A surface crowded with carboxylates is hard to grip, because charged groups give up their water reluctantly and leave little nonpolar area to bury. This site on a cupin domain-containing protein from Halobacteria posed that problem: its strands and loops carried many aspartates and glutamates, mixed with arginines, glycines and a few aliphatic side chains. The binder was a nanobody, numbered here sequentially along its chain rather than by an antibody scheme. Every structure and every effect on binding described below was predicted by computation, not measured.

Target sequence: MRKARIEEIDSWMGPAGIKRPLTEALGTEDVAINYYELDPGESFAFGYHRHEGQEEVFYVLEGEATFETGEPRGGSESTSGGTASEDGEETVSAGEAVRFAPGEWQQGRNRGEGRVRALALGAPQESGETTILRECPDCGERTEQGIDRAGDADALVTRCVDCGAETGRFT

Starting nanobody: QLQLVESGGGLVQAGGSMRLSCAASGFSVIKHMGWHRQAPGKQRELVAKINGDDIRYDDSVKGRFTISRDNTKNTVYLQMNSLKVEDTAVYYCAANAWEEGLYFIYWGQGTQVTVSS

This is the structural model for those sequences.
């Protein structure tokens, strides 16, 4: 048996203001567990993404998170004026949970004015192949991203795999 | 223990050819491998990348450079033909590899390619 106090776990760098992994603190082997806090405008994820081998569940503890889902329509085949997942949005409020199957596209964010608190669970613990999409300013479309370490690991950068442009920076 | 080791760089005359190789060791899962280059005072730029049959080249090297990969050795190659003075740069091997829930970009130490007129 292991117990952990979430407030004592160091927060990881990323798109959320707070991400505190419980996985290592509890020694879980079959699941990944993360505690999140999102200020307005923040996201759980670096971009619109899918995990090939992992299901993911979000349980909202406080506030209201908006999740995009559905096959991406960006890229060179985008519909006029539309974004890839406009029809696949779902609001998840405190006391509610949402599940994404392996291979489902998703991104959760805080579009409200208050704080969001949530738990995220992934099983198996390793997400497998992960594809992350972000709008690339130089390519003019959503492109696959890699995560680069910058400033002696003082920041994480999302970088377009097609042209190398920085598309996001997270401290 | 995680390593990307480049080899094959050096001095070559314009119009010549050179082959770079990069061996990856210690990685569990690698998605993309490729080559970037950086001239002094410039930002690093993509030259070529490969993931299975998905191959991309920067427009400045198309038709002159060929990327290939030996998955059994986790080694990527860059065949550079018809070299120009503007190809002079430090060439970095890059691998997009799994670590702790994300695919991170890993960089080699770089190998100098100098093209003389």
């Amino acid at each position: 048996m292991r117990k952990a106090r979430i407030e004592e776990i160091d927060s990881w760098m990323g798109p959320a203001g707070i991400k505190r992994p419980l996985t290592e603190a509890l020694g879980t082997e079959d699941v990944a567990i993360n505690y999140y806090e999102l200020d307005p405008g923040e996201s759980f994820a670096f971009g619109y993404h899918r995990h090939e081998g992992q299901e993911e569940v979000f349980y909202v503890l406080e506030g209201e998170a908006t999740f995009e889902t559905g096959e991406p329509r960006g890229g060179s085949e985008s519909t006029s004026g539309g974004t890839a997942s406009e029809d696949g949005e779902e609001t998840v409020s405190a006391g509610e949970a949402v599940r994404f199957a392996p291979g489902e596209w998703q991104q959760g964010r805080n579009r409200g004015e208050g704080r969001v608190r949530a738990l995220a669970l992934g099983a198996p613990q390793e997400s497998g192949e992960t594809t992350i999409l972000r709008e690339c300013p130089d390519c003019g479309e959503r492109t696959e991203q890699g995560i680069d370490r910058a400033g002696d690991a003082d920041a994480l950068v999302t970088r377009c795999v097609d042209c190398g442009a920085e598309t996001g920076r997270f401290t | 223990q995680l390593q990307l080791v480049e080899s094959g760089g050096g001095l070559v005359q314009a119009g010549g050819s050179m082959r770079l190789s990069c061996a990856a060791s210690g990685f569990s899962v690698i998605k993309h491998m490729g080559w970037h280059r950086q001239a002094p005072g410039k930002q690093r730029e993509l030259v070529a990348k490969i993931n299975g049959d998905d191959i991309r080249y920067d427009d400045s090297v198309k038709g002159r450079f060929t990327i290939s990969r030996d998955n059994t050795k986790n080694t990527v190659y860059l065949q550079m033909n018809s070299l120009k003075v503007e190809d002079t740069a430090v060439y970095y091997c890059a691998a997009n590899a799994w670590e702790e829930g994300l695919y991170f970009i890993y960089w080699g130490q770089g190998t100098q390619v100098t093209v003389s007129s």

In the starting model, the nanobody's CDR3 lay along a target strand, where Y103 and I105 both made main-chain hydrogen bonds with target I147. Between them, F104 rested against target I147, R149 and L156, while E99 formed a salt bridge with that same arginine. Basic residues met the acidic patches: K31 in CDR1 paired with target E129 and E144, and K49 and R56 in CDR2 with target D162. Each variant was built on, and compared with, the best sequence so far, called the working design.

Y103F/I105P was computed to be unfavorable. In the starting design, Y103 had leaned on target E129 and T130, and I105 on target G146 and R159, but the variant could not be placed reliably on the target. Proline has no amide hydrogen and restricts the backbone, so it may have disrupted the pairing with target I147. The loss of the tyrosine hydroxyl was not tested separately.

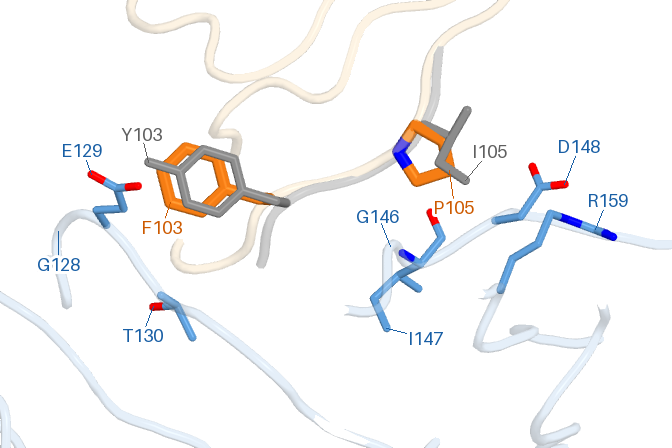
Y103F/I105P laid onto the earlier pose near target E129, T130 and I147, with old side chains in gray, new ones in orange and target residues in blue. Dashes in these pictures mark polar contacts in a single prediction; some don't hold up in repeat predictions, and the text doesn't count them.

I105W was computed to be strongly favorable. The tryptophan kept the main-chain bond to target I147 and the contacts with G146 and R159, extended its packing to I147, D148, V161 and G164, and hydrogen bonded to the backbone of R159. A broad, flat indole plausibly suited a patch where glycines left the main chain accessible, offering both surface and an NH donor. Elsewhere, binder K49 gained contacts with target V161 and D162, and W98 with E129, while K31 lost its hydrogen bonds to target T130 and T131. The variant became the working design.

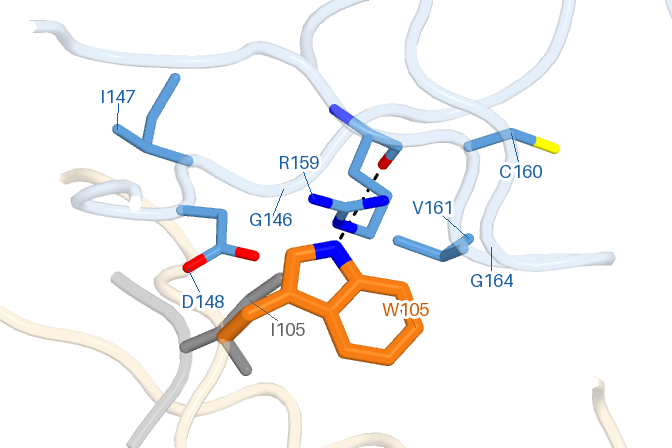
I105W among target G146, D148, R159, V161 and G164.

The charge reversal R56E in CDR2 was computed to be unfavorable. Arginine had lain against target D162 and donated a hydrogen bond to its backbone, whereas glutamate put a negative charge close to that aspartate. Repulsion in place of a complementary contact was the likely cost, and R56 stayed.

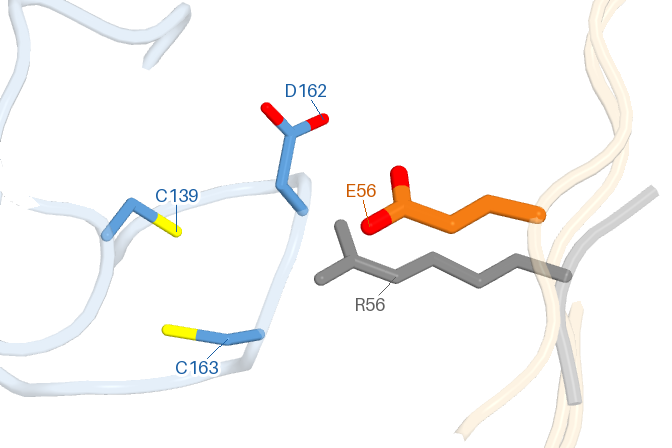
R56E beside target D162 and C163.

For N96I/W105N, the computed effect was strongly unfavorable. Binder N96 had touched target V161, which also formed part of the surface under W105, and the variant had no dependable bound arrangement. Asparagine can donate a hydrogen bond but cannot cover the area of an indole. That offered one explanation, although the isoleucine at position 96 could also have contributed.

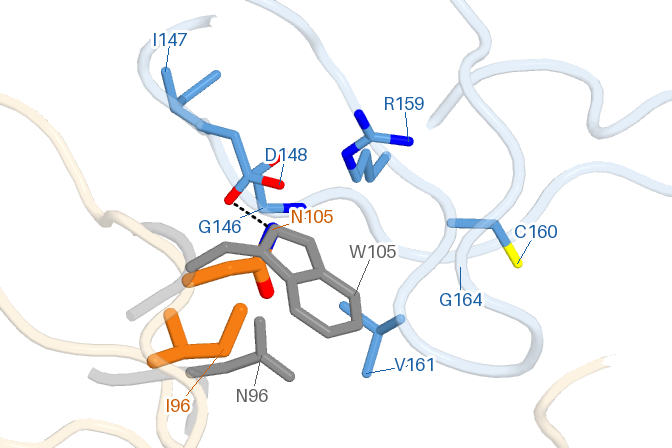
N96I/W105N near target G146, R159 and V161.

W105S, made alone, was computed to be strongly unfavorable. With serine in place of the ring that had spanned target G146, R159, V161 and G164, no convincing complex emerged. Serine could in principle make the same main-chain bond to target I147, so the result suggested that backbone pairing needed the support of a substantial side chain here.

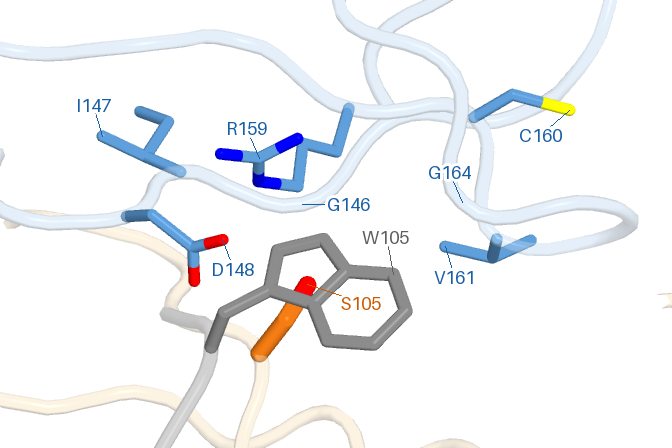
W105S against target G146, I147, R159 and V161.

Changing two neighbors in CDR3, Y103M/F104N, was computed to be strongly unfavorable. In the working design, Y103 had hydrogen bonded to target E129, and F104 had covered target I147 and R149. The variant's position was too uncertain for new contacts to be read. A small polar amide seemed a poor substitute for a phenyl ring on that surface, but its effect could not be separated from that of the methionine.

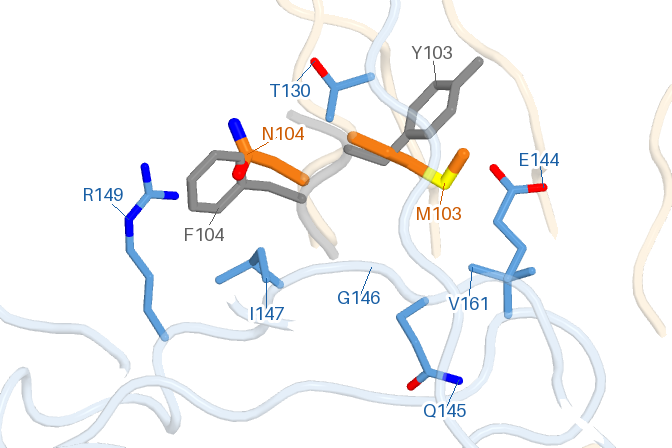
Y103M/F104N superimposed on the earlier pose, with target T130, I147 and R149.

R56N/W105S was also computed to be strongly unfavorable. It removed both the arginine facing target D162 and the indole beside target R159 and V161, and it gave no trustworthy complex. Since W105S alone had already carried a large penalty, the pair revealed little about asparagine at position 56.

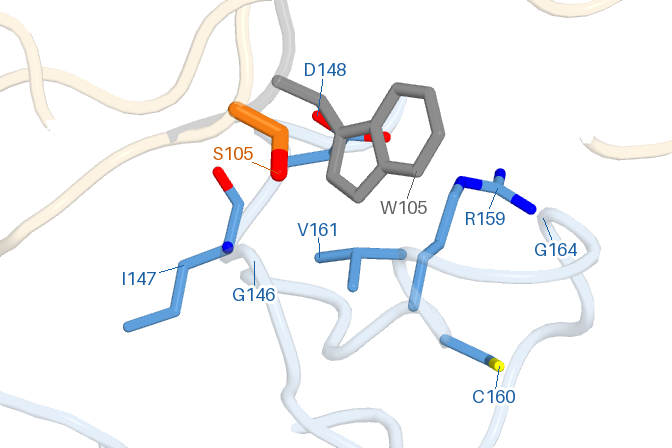
The W105S change of this pair, near target D148, R159 and V161.

The computed result for F104G/W105D was strongly unfavorable. Both aromatic side chains around target I147 were gone, and the nanobody had no well-defined placement. Glycine offered nothing to lay against target R149 and may have loosened the loop, while aspartate would have brought a negative charge near target D148. Either could have added to the cost of losing the indole.

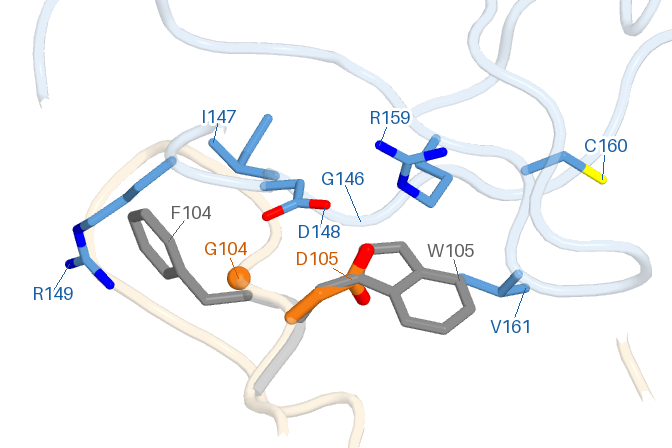
F104G/W105D laid onto the earlier pose beside target I147, D148, R149 and R159.

E99D was computed to be neutral. The shorter acid still formed the salt bridge with target R149, and binder L102 lost a contact with target T130 at no evident cost. The flexible arginine could apparently meet a carboxylate at either reach. The working design kept E99.

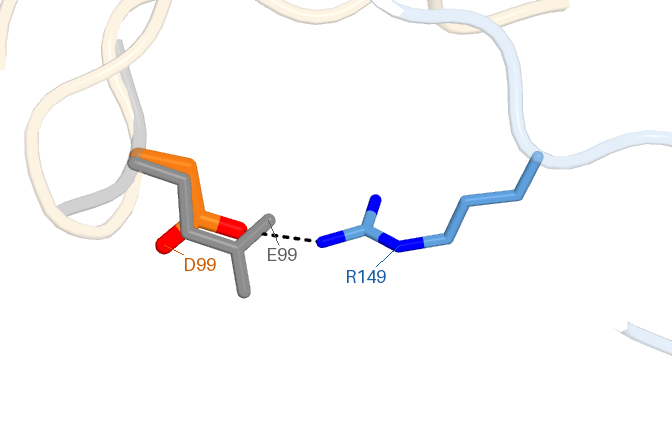
E99D opposite target R149.

Together, F104L and Y106Q were computed to be strongly unfavorable. F104 had sat against target I147 and R149, whereas Y106 had only grazed R149, and the variant could not be positioned with any certainty. Leucine is nonpolar but lacks the flat face that a ring can present to arginine, which may have mattered. The tyrosine might also have supported the loop in a way its marginal target contact did not show.

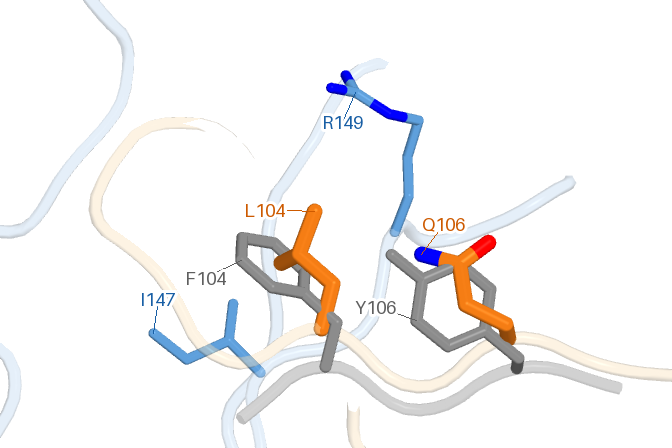
F104L/Y106Q with target I147 and R149.

W98F/F104L was computed to be unfavorable. At position 98, contact shifted from target E129 to G128. L104 still reached target I147 but no longer R149, and binder E99 lost its salt bridge to that arginine; binder K49 also stopped packing against target D162. One reading was that the F104 ring helped hold R149 where E99 could pair with it, though the accompanying change at position 98 left this unproven.

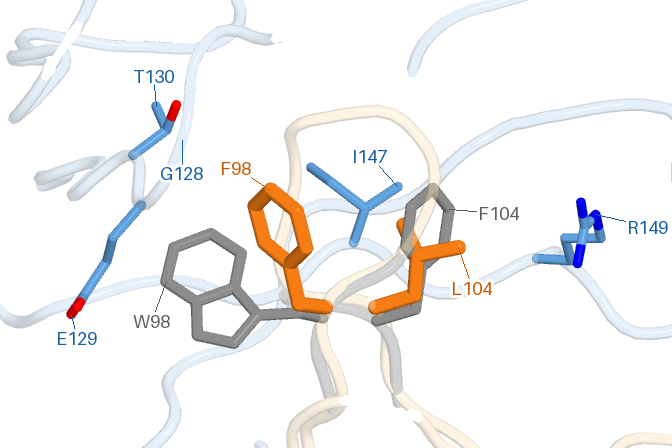
W98F/F104L near target G128, E129, I147 and R149.

K31R/K49M, spanning CDR1 and CDR2, was computed to be favorable. K31 had formed salt bridges with target E129 and E144, while R31 paired with E144 alone and also packed against it. M49 gave up the lysine's salt bridge to target D162 and its hydrogen bond to the V161 backbone, only brushing those residues, and framework L46 gained a contact with target C163. The loss of polar contacts made the gain hard to explain. Methionine may have been cheaper to remove from water, or arginine may have fitted E144 better. Both changes entered the working design.

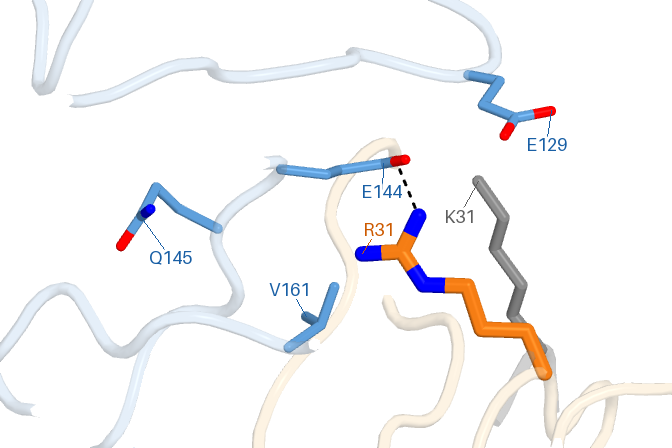
The K31R change near target E129, E144 and Q145.

At the same CDR1 position, R31V was computed to be unfavorable. Valine made no persistent contact with the target, so both the packing and the salt bridge at E144 disappeared. Binder W98 gained a contact with target T130, while Y103 lost one with E129. This single change suggested that position 31 needed the reach and positive charge to meet the glutamate, and R31 was retained.

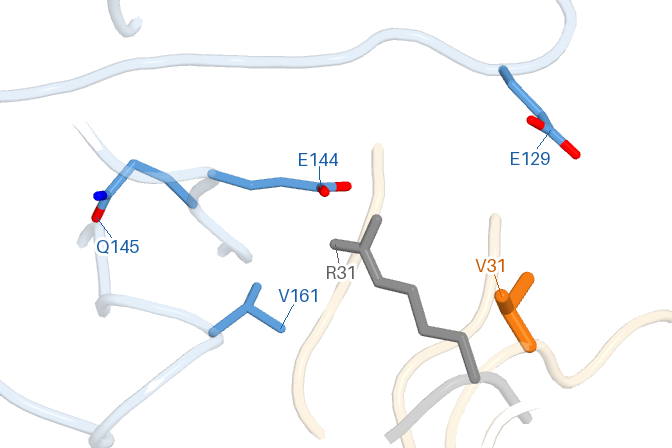
R31V facing target E129 and E144.

The pair H32F/F104V was computed to be strongly unfavorable. H32 had rested on target V161 and F104 on target I147 and R149, and no reliable bound model was obtained after the changes. A short, branched valine probably could not span the surface the ring had covered, in line with the other variants lacking F104. Crowding by phenylalanine at position 32 remained another possibility.

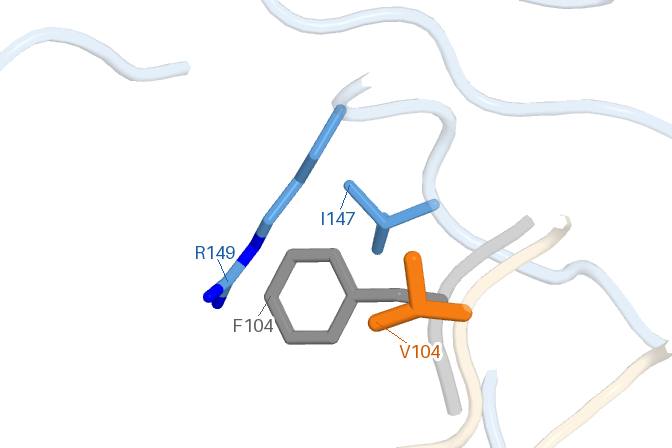
The F104V change beside target I147 and R149.

W98Y/Y103L was computed to be strongly favorable. W98 had touched target G128 and E129, and Y98 kept only the E129 contact. L103 preserved the main-chain hydrogen bond with target I147 but lacked the tyrosine's packing on E129. These contacts did not explain so large a gain. Smaller side chains may have let CDR3 settle more easily beside the target loop, but neither change was tested alone. Both were carried into the working design.

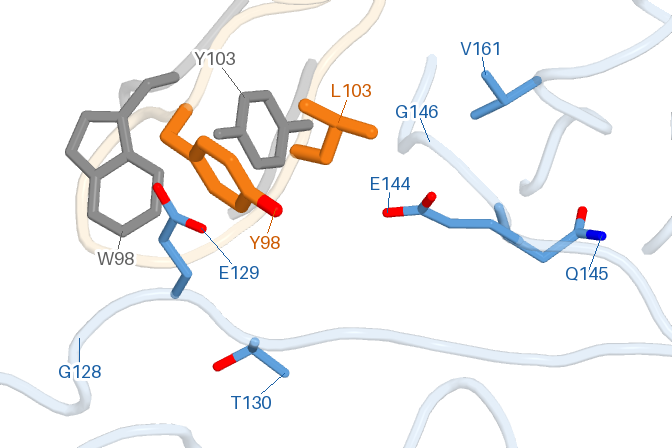
W98Y/Y103L near target G128, E129, T130 and G146.

Y98V was computed to make no appreciable difference. Valine barely reached target E129, where tyrosine had packed, while binder R31 gained a salt bridge to that glutamate. The new ion pair may have offset the lost packing, and an aromatic ring did not appear essential at position 98. Y98 remained in the working design.

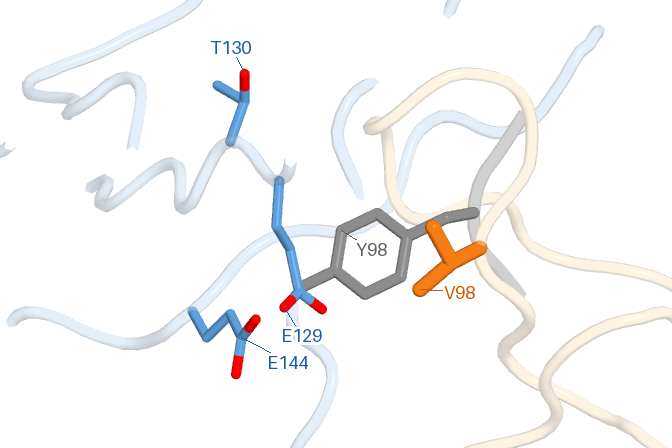
Y98V beside target E129, T130 and E144.

For L102Y/Y106T, the computed effect was neutral. L102 had touched target T130, and the larger tyrosine also reached I132 and I147. T106 lost the faint contact that Y106 had made with target R149. Either both changes mattered little or their effects cancelled, and neither was kept.

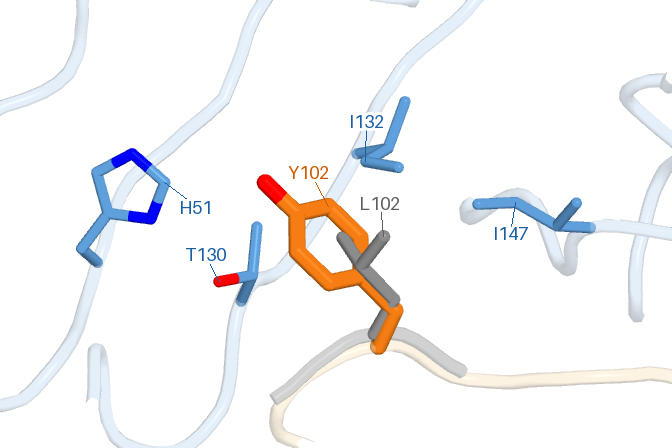
The L102Y change among target H51, T130, I132 and I147.

F104W/W105D was computed to be strongly unfavorable. Position 104, which had faced target I147 and R149, remained aromatic, yet the variant had no credible placement on the target. Aspartate at position 105 removed the indole's broad packing and would have set an acid near target D148. A tryptophan one position earlier evidently did not compensate, and whether it would be tolerated alone stayed open.

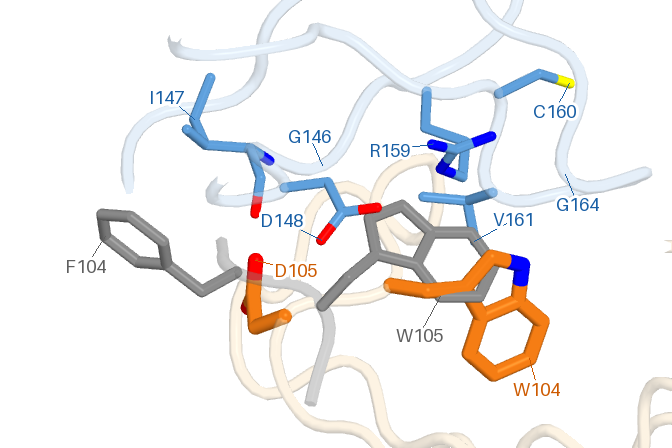
F104W/W105D superimposed on the earlier pose, with target I147, D148, R159 and V161.

The best design overall was the working design formed by W98Y/Y103L. It carried K31R/K49M/W98Y/Y103L/I105W, a combination computed to be strongly favorable relative to the start, and its interface was predicted with confidence.

Final nanobody: QLQLVESGGGLVQAGGSMRLSCAASGFSVIRHMGWHRQAPGKQRELVAMINGDDIRYDDSVKGRFTISRDNTKNTVYLQMNSLKVEDTAVYYCAANAYEEGLLFWYWGQGTQVTVSS

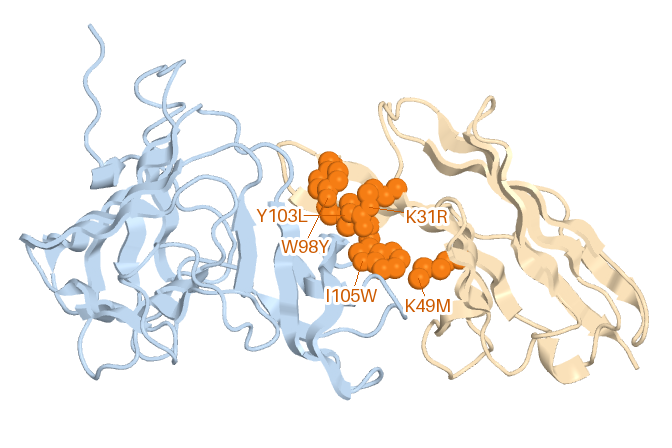
The whole final complex, with the target in pale blue, the nanobody in pale orange and the side chains that differ from the start as orange spheres.

The predictions favored a binder that paired its CDR3 backbone with target I147 through positions 103 and 105 and supported that pairing with aromatic side chains. The clearest preference was for tryptophan at 105, lying across target G146, D148, R159, V161 and G164 and hydrogen bonding to the R159 backbone. Phenylalanine at 104, against target I147 and R149, also appeared important, although it was only ever replaced alongside another change. Leucine at 103 and tyrosine at 98 were favored as a pair, with valine tolerated at 98. Either acid served at 99 opposite target R149, and tyrosine at 102 was tolerated together with threonine at 106.

Around that core, predicted binding was best with arginines at binder positions 31 and 56, facing target E144 and D162. Not every salt bridge had to be kept, since methionine replaced lysine at 49 in a favorable pair with R31. The predictions argued against a small or polar residue at 105, proline within the paired stretch, loss of the ring at 104, a short nonpolar side chain at 31, and a negative charge at 56 beside the target's aspartate.